# A Helical Minibinder Against a HigA Antidote Protein

An aspartate sits on a loop of the target, just ahead of a helix-borne proline, placing a negative charge beside a stretch of nonpolar surface. The protein is a HigA-family addiction module antidote from an unclassified Stenotrophomonas, and its partner here is a minibinder of 90 residues. All structures and effects on binding are computed, and none has been tested by experiment.

Target sequence: MSTISRTIIYPTPREHPGKVLLANYMKPLRLSVRHLACCLNVSRGRLDAVVRGRSGIDPHLSLRLGRHFRHPPLYWFELQNAYDIELAYRVYGPSVDLVRPRAYW

Starting binder: MELSREERELVESVRRLYAKVEEAMRRGDVSDEELAELFDEGNRYRAAFVDYLEAHPEAAEKLREEAFKLVASLIIINLEKLKNILEKAQ

Folding the sequences together gives this model.
Amino acid sequence: MSTISRTIIYPTPREHPGKVLLANYMKPLRLSVRHLACCLNVSRGRLDAVVRGRSGIDPHLSLRLGRHFRHPPLYWFELQNAYDIELAYRVYGPSVDLVRPRAYW
Amino acid sequence: MELSREERELVESVRRLYAKVEEAMRRGDVSDEELAELFDEGNRYRAAFVDYLEAHPEAAEKLREEAFKLVASLIIINLEKLKNILEKAQ
């Protein structure tokens, strides 16, 4: 698997965005929580909770991640919102699954 | 009641958070510190909610309303944080 050479933008993930940060950026770049927290000027505890999926990515952290990794400023915030919407959606999922996708525009 | 003690605790915590968020938005004078406190509270409740539903998937339907209140609270808190960032930008 090559995580560095991917050109795919991203799937709609069911994973917490902090776990995406860990798996797709920190591990390939060998960035520890301590080192990245220092680079982002955030506490190690804050970042640790995020990468473990215990805390969400707020707009402040999204801006810092975007600056550091050269992503759009709200990229990580949008991943967090998608995760949270899917959490709420799981409760309604069966009724939504009955709606058929439109075959044409 | 139909709710277990643990389920009642989850429901009560989410209801308290939702009420705090509603009151804060109605008041309109929400500090960054208050938003940070609400954010931390919301993260704890989301983690507990996810942990509980993974252990008890059958509870999803009876906790449906609280799941929506929790997600709504988190989104409102974060949109207010974003608004404050944008208002401070020069």

That aspartate, target D58, lies against binder F39 and N78 and forms a salt bridge with binder K81. From the binder's second helix, N43 hydrogen-bonds to target S55 and G56, while R46 and D51 pair with target D84 and R54, respectively. The third helix runs from target V91 and Y92 to target P59, H60 and L63.

Each mutant is made from, and compared with, the best design so far, called the parent. Substitutions always refer to the binder.

## F39Y/A47R

F39Y/A47R is a much poorer predicted binder. The tyrosine keeps the phenylalanine's contact with target D58 but trades target R46 for G56. Where alanine only grazed target R54, arginine brings a like charge close, and binder D51 loses its salt bridge to that residue. Repulsion is a plausible cause, although neither substitution is tested alone.

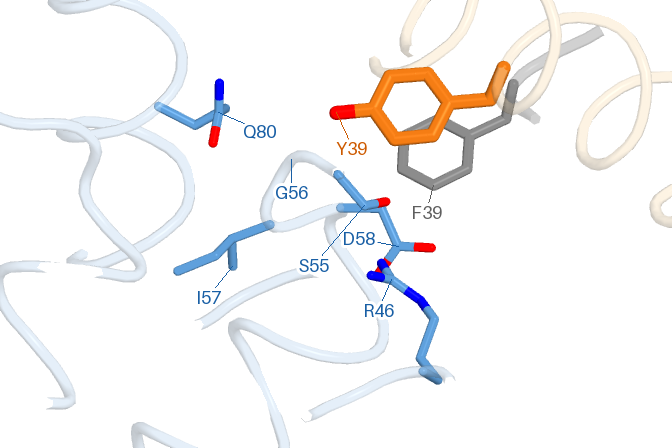
F39Y, with the old side chain gray, the new one orange, and target residues including R46, G56 and D58 blue. In every panel, a dashed line is a polar contact in that particular model; a bond that most other predictions lack is treated as absent in the text.

## V11A

V11A is predicted to improve binding, and this mutant becomes the parent. The position lies in the binder's first helix, where neither valine nor alanine makes a lasting contact with the target. The contacts therefore do not explain the gain.

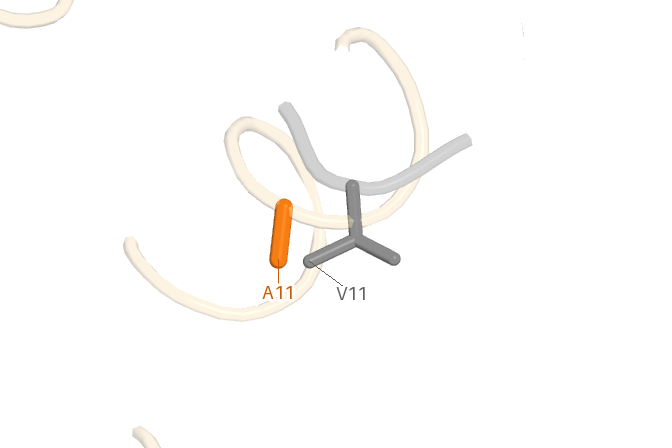
V11A, with no target residue near enough to be drawn.

## F39W/R46Q

With F39W/R46Q, the modelled interface deteriorates sharply. Tryptophan, like tyrosine, meets target G56 and D58 but loses target R46. Glutamine touches target L87 and replaces the salt bridge to target D84 with a hydrogen bond, while binder N43 loses its hydrogen bond to target S55. The missing charge and the larger ring may both contribute.

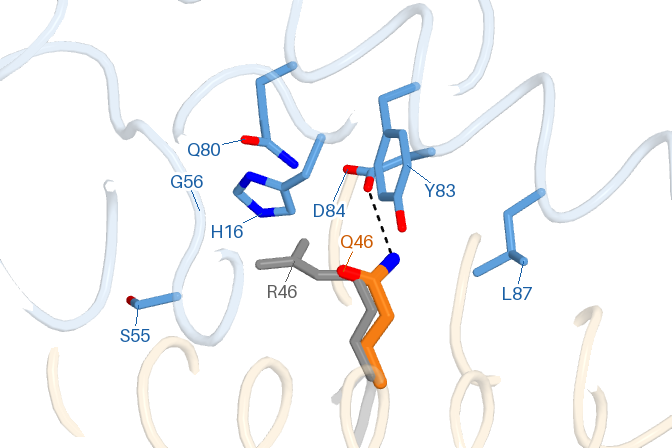
R46Q among target residues including Y83, D84 and L87.

## I75P

I75P is predicted to impair binding severely. The isoleucine only brushes target N81 and I85, yet the mutant cannot be placed reliably on the target. Proline lacks the amide hydrogen that helical bonding needs, so it probably distorts the binder's third helix.

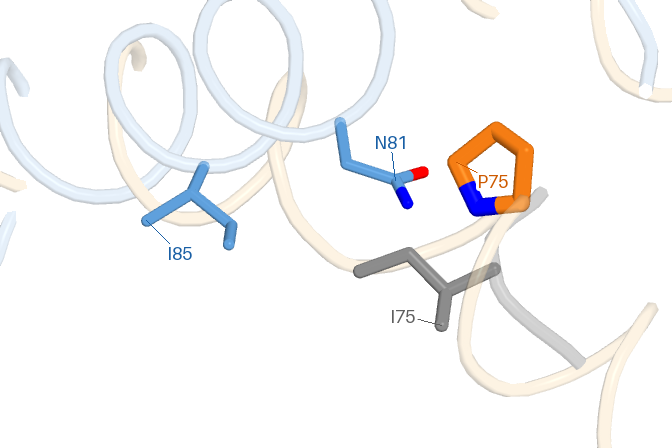
I75P laid onto the parent's pose, beside target N81 and I85.

## F39S/N43E

F39S/N43E makes a far poorer predicted binder. Serine gives up the ring's contacts with target R46 and D58. Glutamate keeps the hydrogen bond to the backbone of target G56 but not the one to target S55, and binder R46 fits less closely against target D84. Both substitutions plausibly loosen the hold on the target loop.

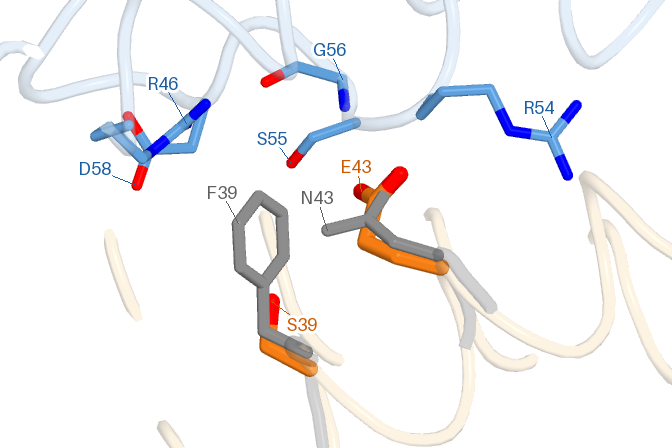
F39S and N43E near target R46, R54, S55, G56 and D58.

## E54D

E54D leaves predicted binding about the same and is not carried forward. The glutamate, in the second helix, has no regular partner, whereas aspartate forms a salt bridge with target R90. Binder R46 and I75 also pick up target Y83 and I85, respectively. The new ion pair may do little more than repay the cost of shedding water.

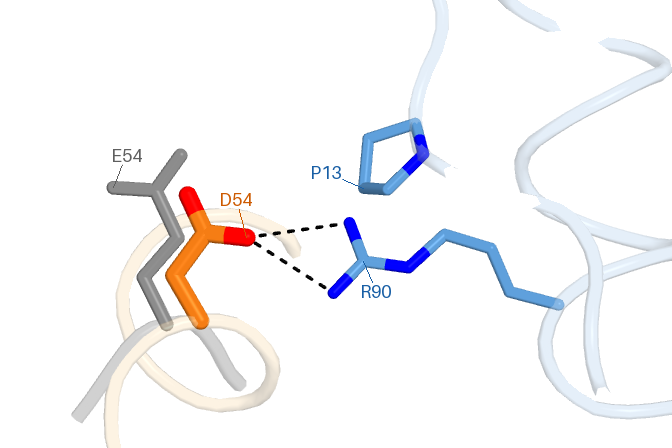
E54D with target P13 and R90.

## R64L

The modelled interface deteriorates with R64L. Leucine rests against target V91 and Y92 as arginine does, while binder I75 gains target I85 and binder F39 loses target R46. A more hydrophobic side chain brings no advantage here, and the local contacts do not reveal why it fares worse.

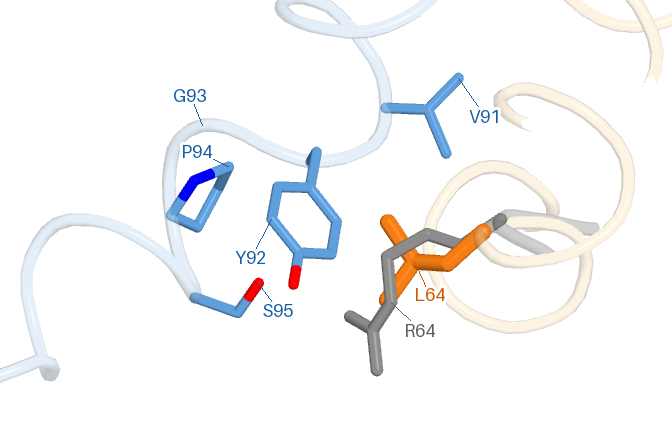
R64L beside the target segment from V91 to S95.

## N78H

N78H is predicted to impair binding greatly. Asparagine nestles against target D58, P59 and F77. Histidine retains only F77 of these and hydrogen-bonds to target N81. Its rigid ring seems to fit poorly beside the loop, and new contacts from binder R64, V71 and L74 do not compensate.

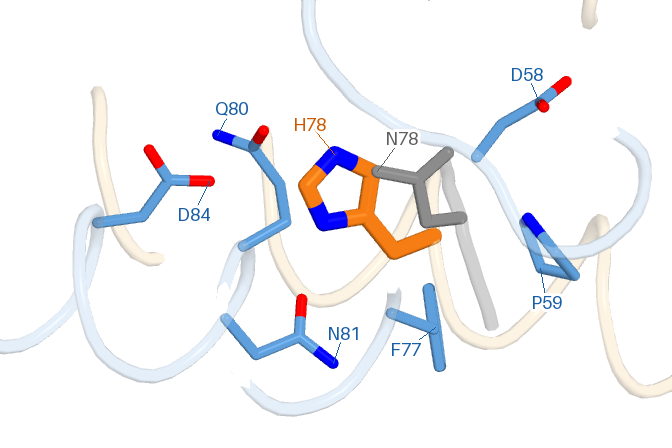
N78H among target residues including D58, P59, F77 and N81.

## R46P

R46P is a much poorer predicted binder. The substitution removes the arginine that pairs with target D84, and no dependable bound arrangement emerges. Lost charge pairing and a disrupted second helix are both likely causes, and proline cannot distinguish between them.

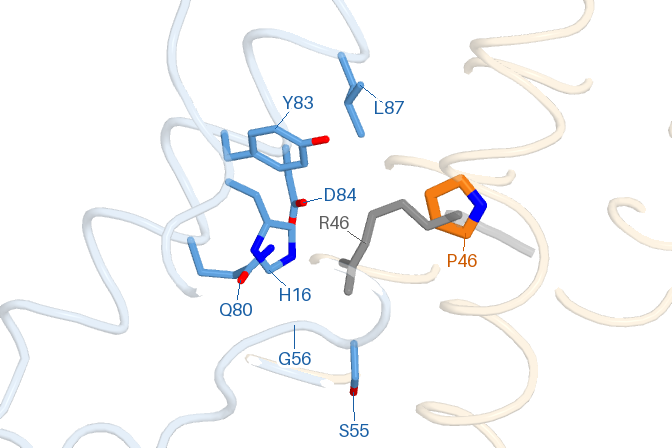
R46P with target residues including Y83, D84 and L87.

## K81R

K81R causes a large deterioration in the modelled interface. Arginine preserves the lysine's salt bridge to target D58 and also lies against target D58 and P59. Binder L82 gains target F77, but binder F39 loses target R46. The broad guanidinium group may disturb the fit around the loop, although the contacts hardly account for so large an effect.

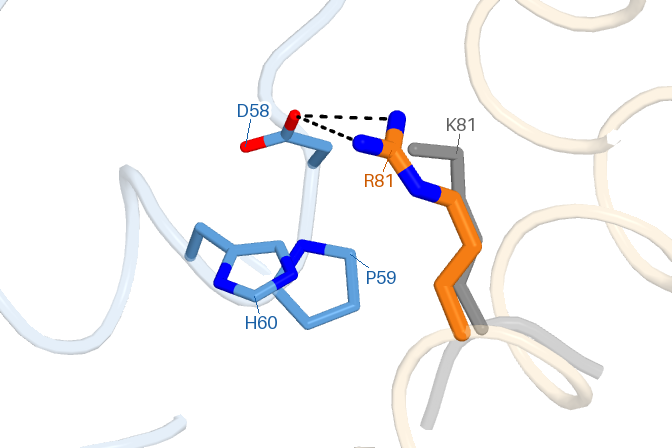
K81R facing target D58, P59 and H60.

## R64K/I85Q

R64K/I85Q is predicted to impair binding heavily. Lysine stays on target V91 and Y92, and glutamine on target P59, H60 and L63, with added hydrogen bonds involving backbone atoms. Binder N78 bonds to the backbone of target I57 but slips off target D58 and P59. Putting a polar amide on a largely nonpolar patch may be costly, though its share of the loss is unknown.

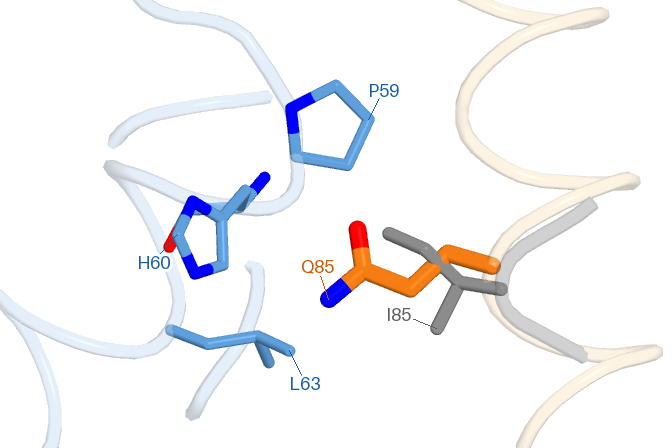
I85Q against target P59, H60 and L63.

## F68V/I75T

With F68V/I75T, predicted binding is essentially unchanged, and the parent stays. Valine keeps the phenylalanine's contact with target Y92 but no longer reaches target A88. Threonine drops the isoleucine's faint contacts with target N81 and I85. This tolerance suggests that the trouble with I75P lies in the backbone.

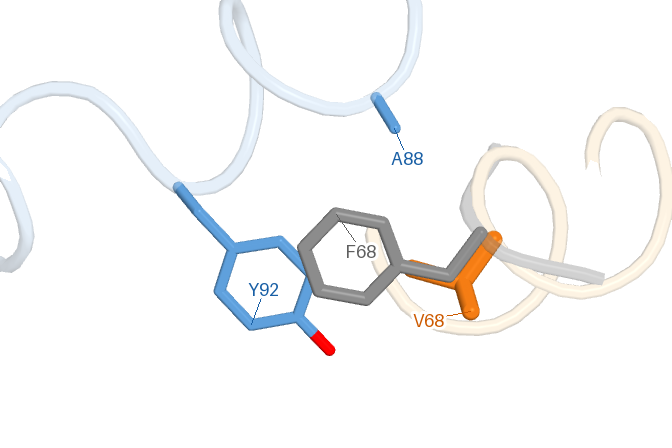
F68V beside target A88 and Y92.

## D32E/A67V

D32E/A67V is a better predicted binder, and both substitutions join V11A in the parent. Binder residue 32 has no persistent target contact in either form. In the third helix, alanine touches only target V91, whereas valine spans target L87 and V91. Fuller coverage of this hydrophobic surface is a reasonable explanation, but a contribution from D32E cannot be excluded.

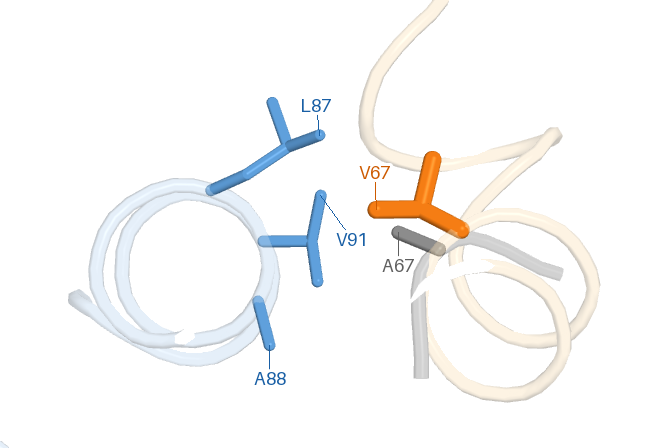
A67V next to target L87, A88 and V91.

## V71K

V71K is predicted to impair binding drastically. Valine sits against target D84, L87 and A88, and with lysine the model finds no convincing placement for the binder. The space appears too confined for a long, charged side chain, even with an acidic neighbour available.

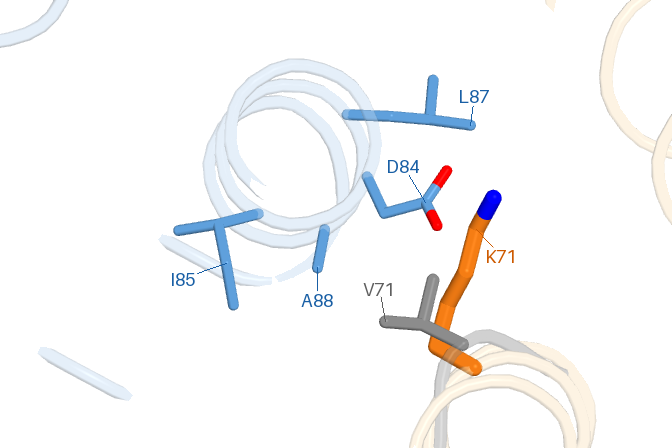
V71K with target D84, I85, L87 and A88.

## N78Q

The modelled interface improves with N78Q, which is carried forward. In the parent, asparagine touches target P59 and F77. Glutamine contacts target D58 and F77 and hydrogen-bonds to the backbone of target I57. Binder F39, R46 and I75 also gain target G56, L87 and N81, respectively. The extra methylene probably lets a flexible amide reach the loop backbone comfortably, in a way that the histidine ring does not.

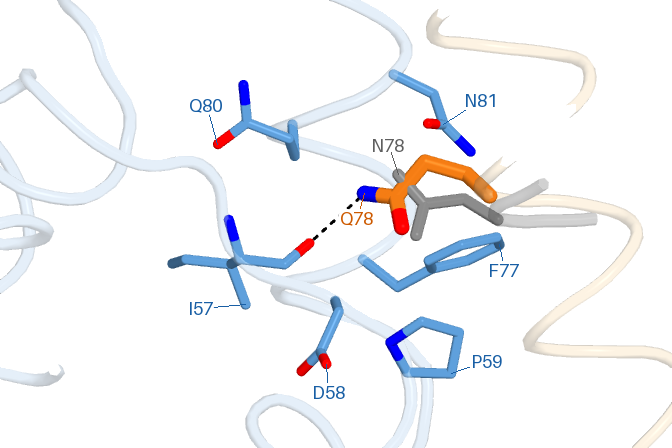
N78Q among target residues including I57, D58, P59 and F77.

## D51L/I85K

D51L/I85K yields a far poorer predicted binder, with no trustworthy position on the target. Leucine removes the charge that pairs with target R54, while lysine puts a charge where isoleucine covers target P59, H60 and L63. Either mismatch could be responsible.

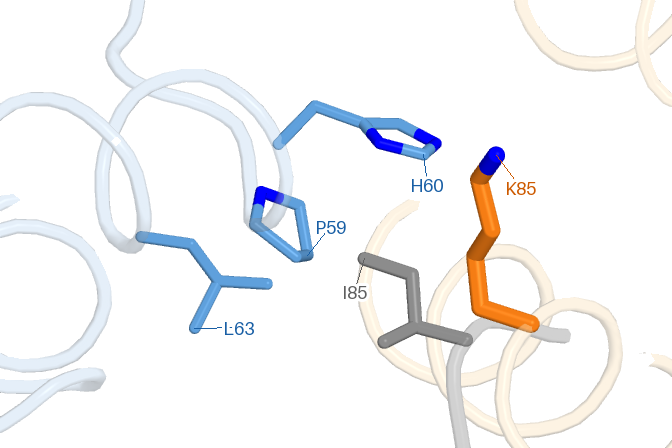
I85K superimposed on the parent's pose, near target P59, H60 and L63.

## V71E

Under V71E the modelled interface deteriorates severely, and the bound geometry becomes uncertain. Glutamate replaces a valine that touches target D84 and A88, so repulsion from the aspartate is possible. Since lysine also fares badly, however, the simpler inference is that this site resists long, charged side chains of either sign.

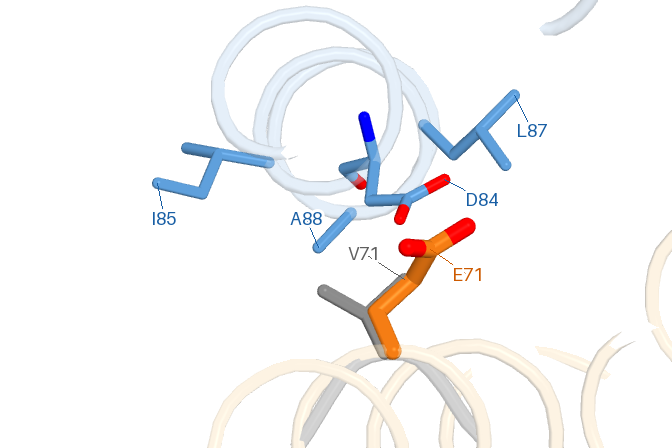
V71E laid onto the parent's pose, with target D84, I85, L87 and A88.

## Q78N/K81Q

Q78N/K81Q is predicted to impair binding substantially. The return to asparagine forfeits the hydrogen bond to the backbone of target I57. Glutamine at binder position 81 still touches target P59 but cannot form the salt bridge, and neither new residue contacts target D58. The reversion undoes an earlier gain, and the lost charge probably deepens the decline.

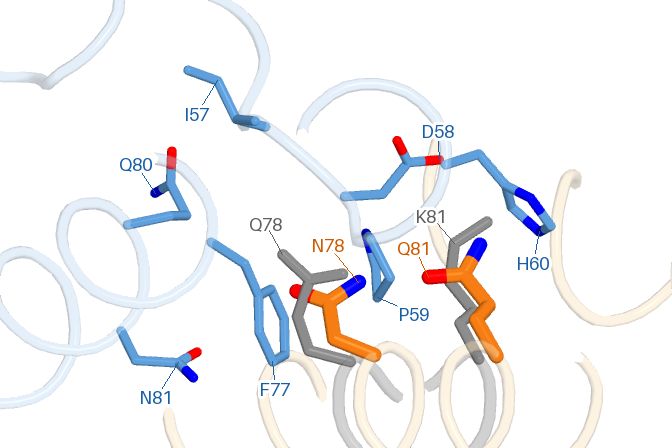
Q78N and K81Q near target residues including I57, D58, P59 and F77.

## The design carrying V11A/D32E/A67V/N78Q

The best design overall combines V11A/D32E/A67V/N78Q. It is a far better predicted binder than the starting sequence, and its interface is modelled with confidence.

Final binder: MELSREERELAESVRRLYAKVEEAMRRGDVSEEELAELFDEGNRYRAAFVDYLEAHPEAAEKLREEVFKLVASLIIIQLEKLKNILEKAQ

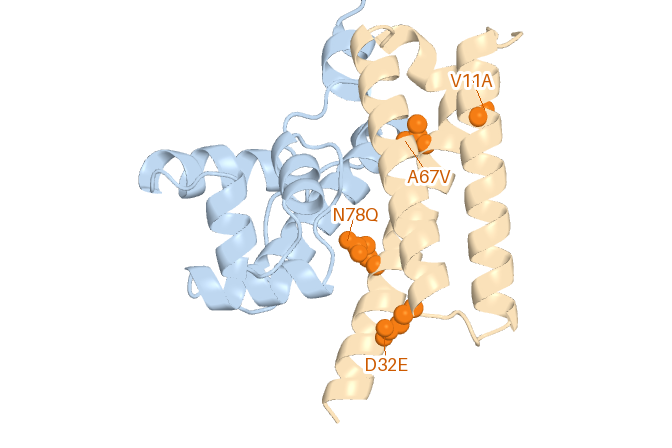
The final complex, with the target pale blue, the binder pale orange, and side chains that differ from the start as orange spheres.

## What this target wants from a binder

The predictions favor complementary charges at specific places: binder K81 for target D58, binder R46 for target D84, and binder D51 for target R54. Shape appears to matter too, since arginine does not stand in for the lysine. Along the target loop they favor glutamine at binder position 78 over asparagine or histidine. Binder F39 and N43 also seem worth keeping, although, like binder D51, they are changed only in double mutants.

Compact hydrophobic side chains suit the rest of the third helix. Binder V67 and V71 cover the target helix from D84 to V91, binder L82 and I85 cover the patch around target P59, and binder R64 is preferred to leucine beside target Y92. Binder positions 68 and 75 tolerate smaller residues. The models disfavor proline within the contacting helices and long, charged residues at binder position 71, and probably also polar residues at binder position 85 or a positive charge facing target R54.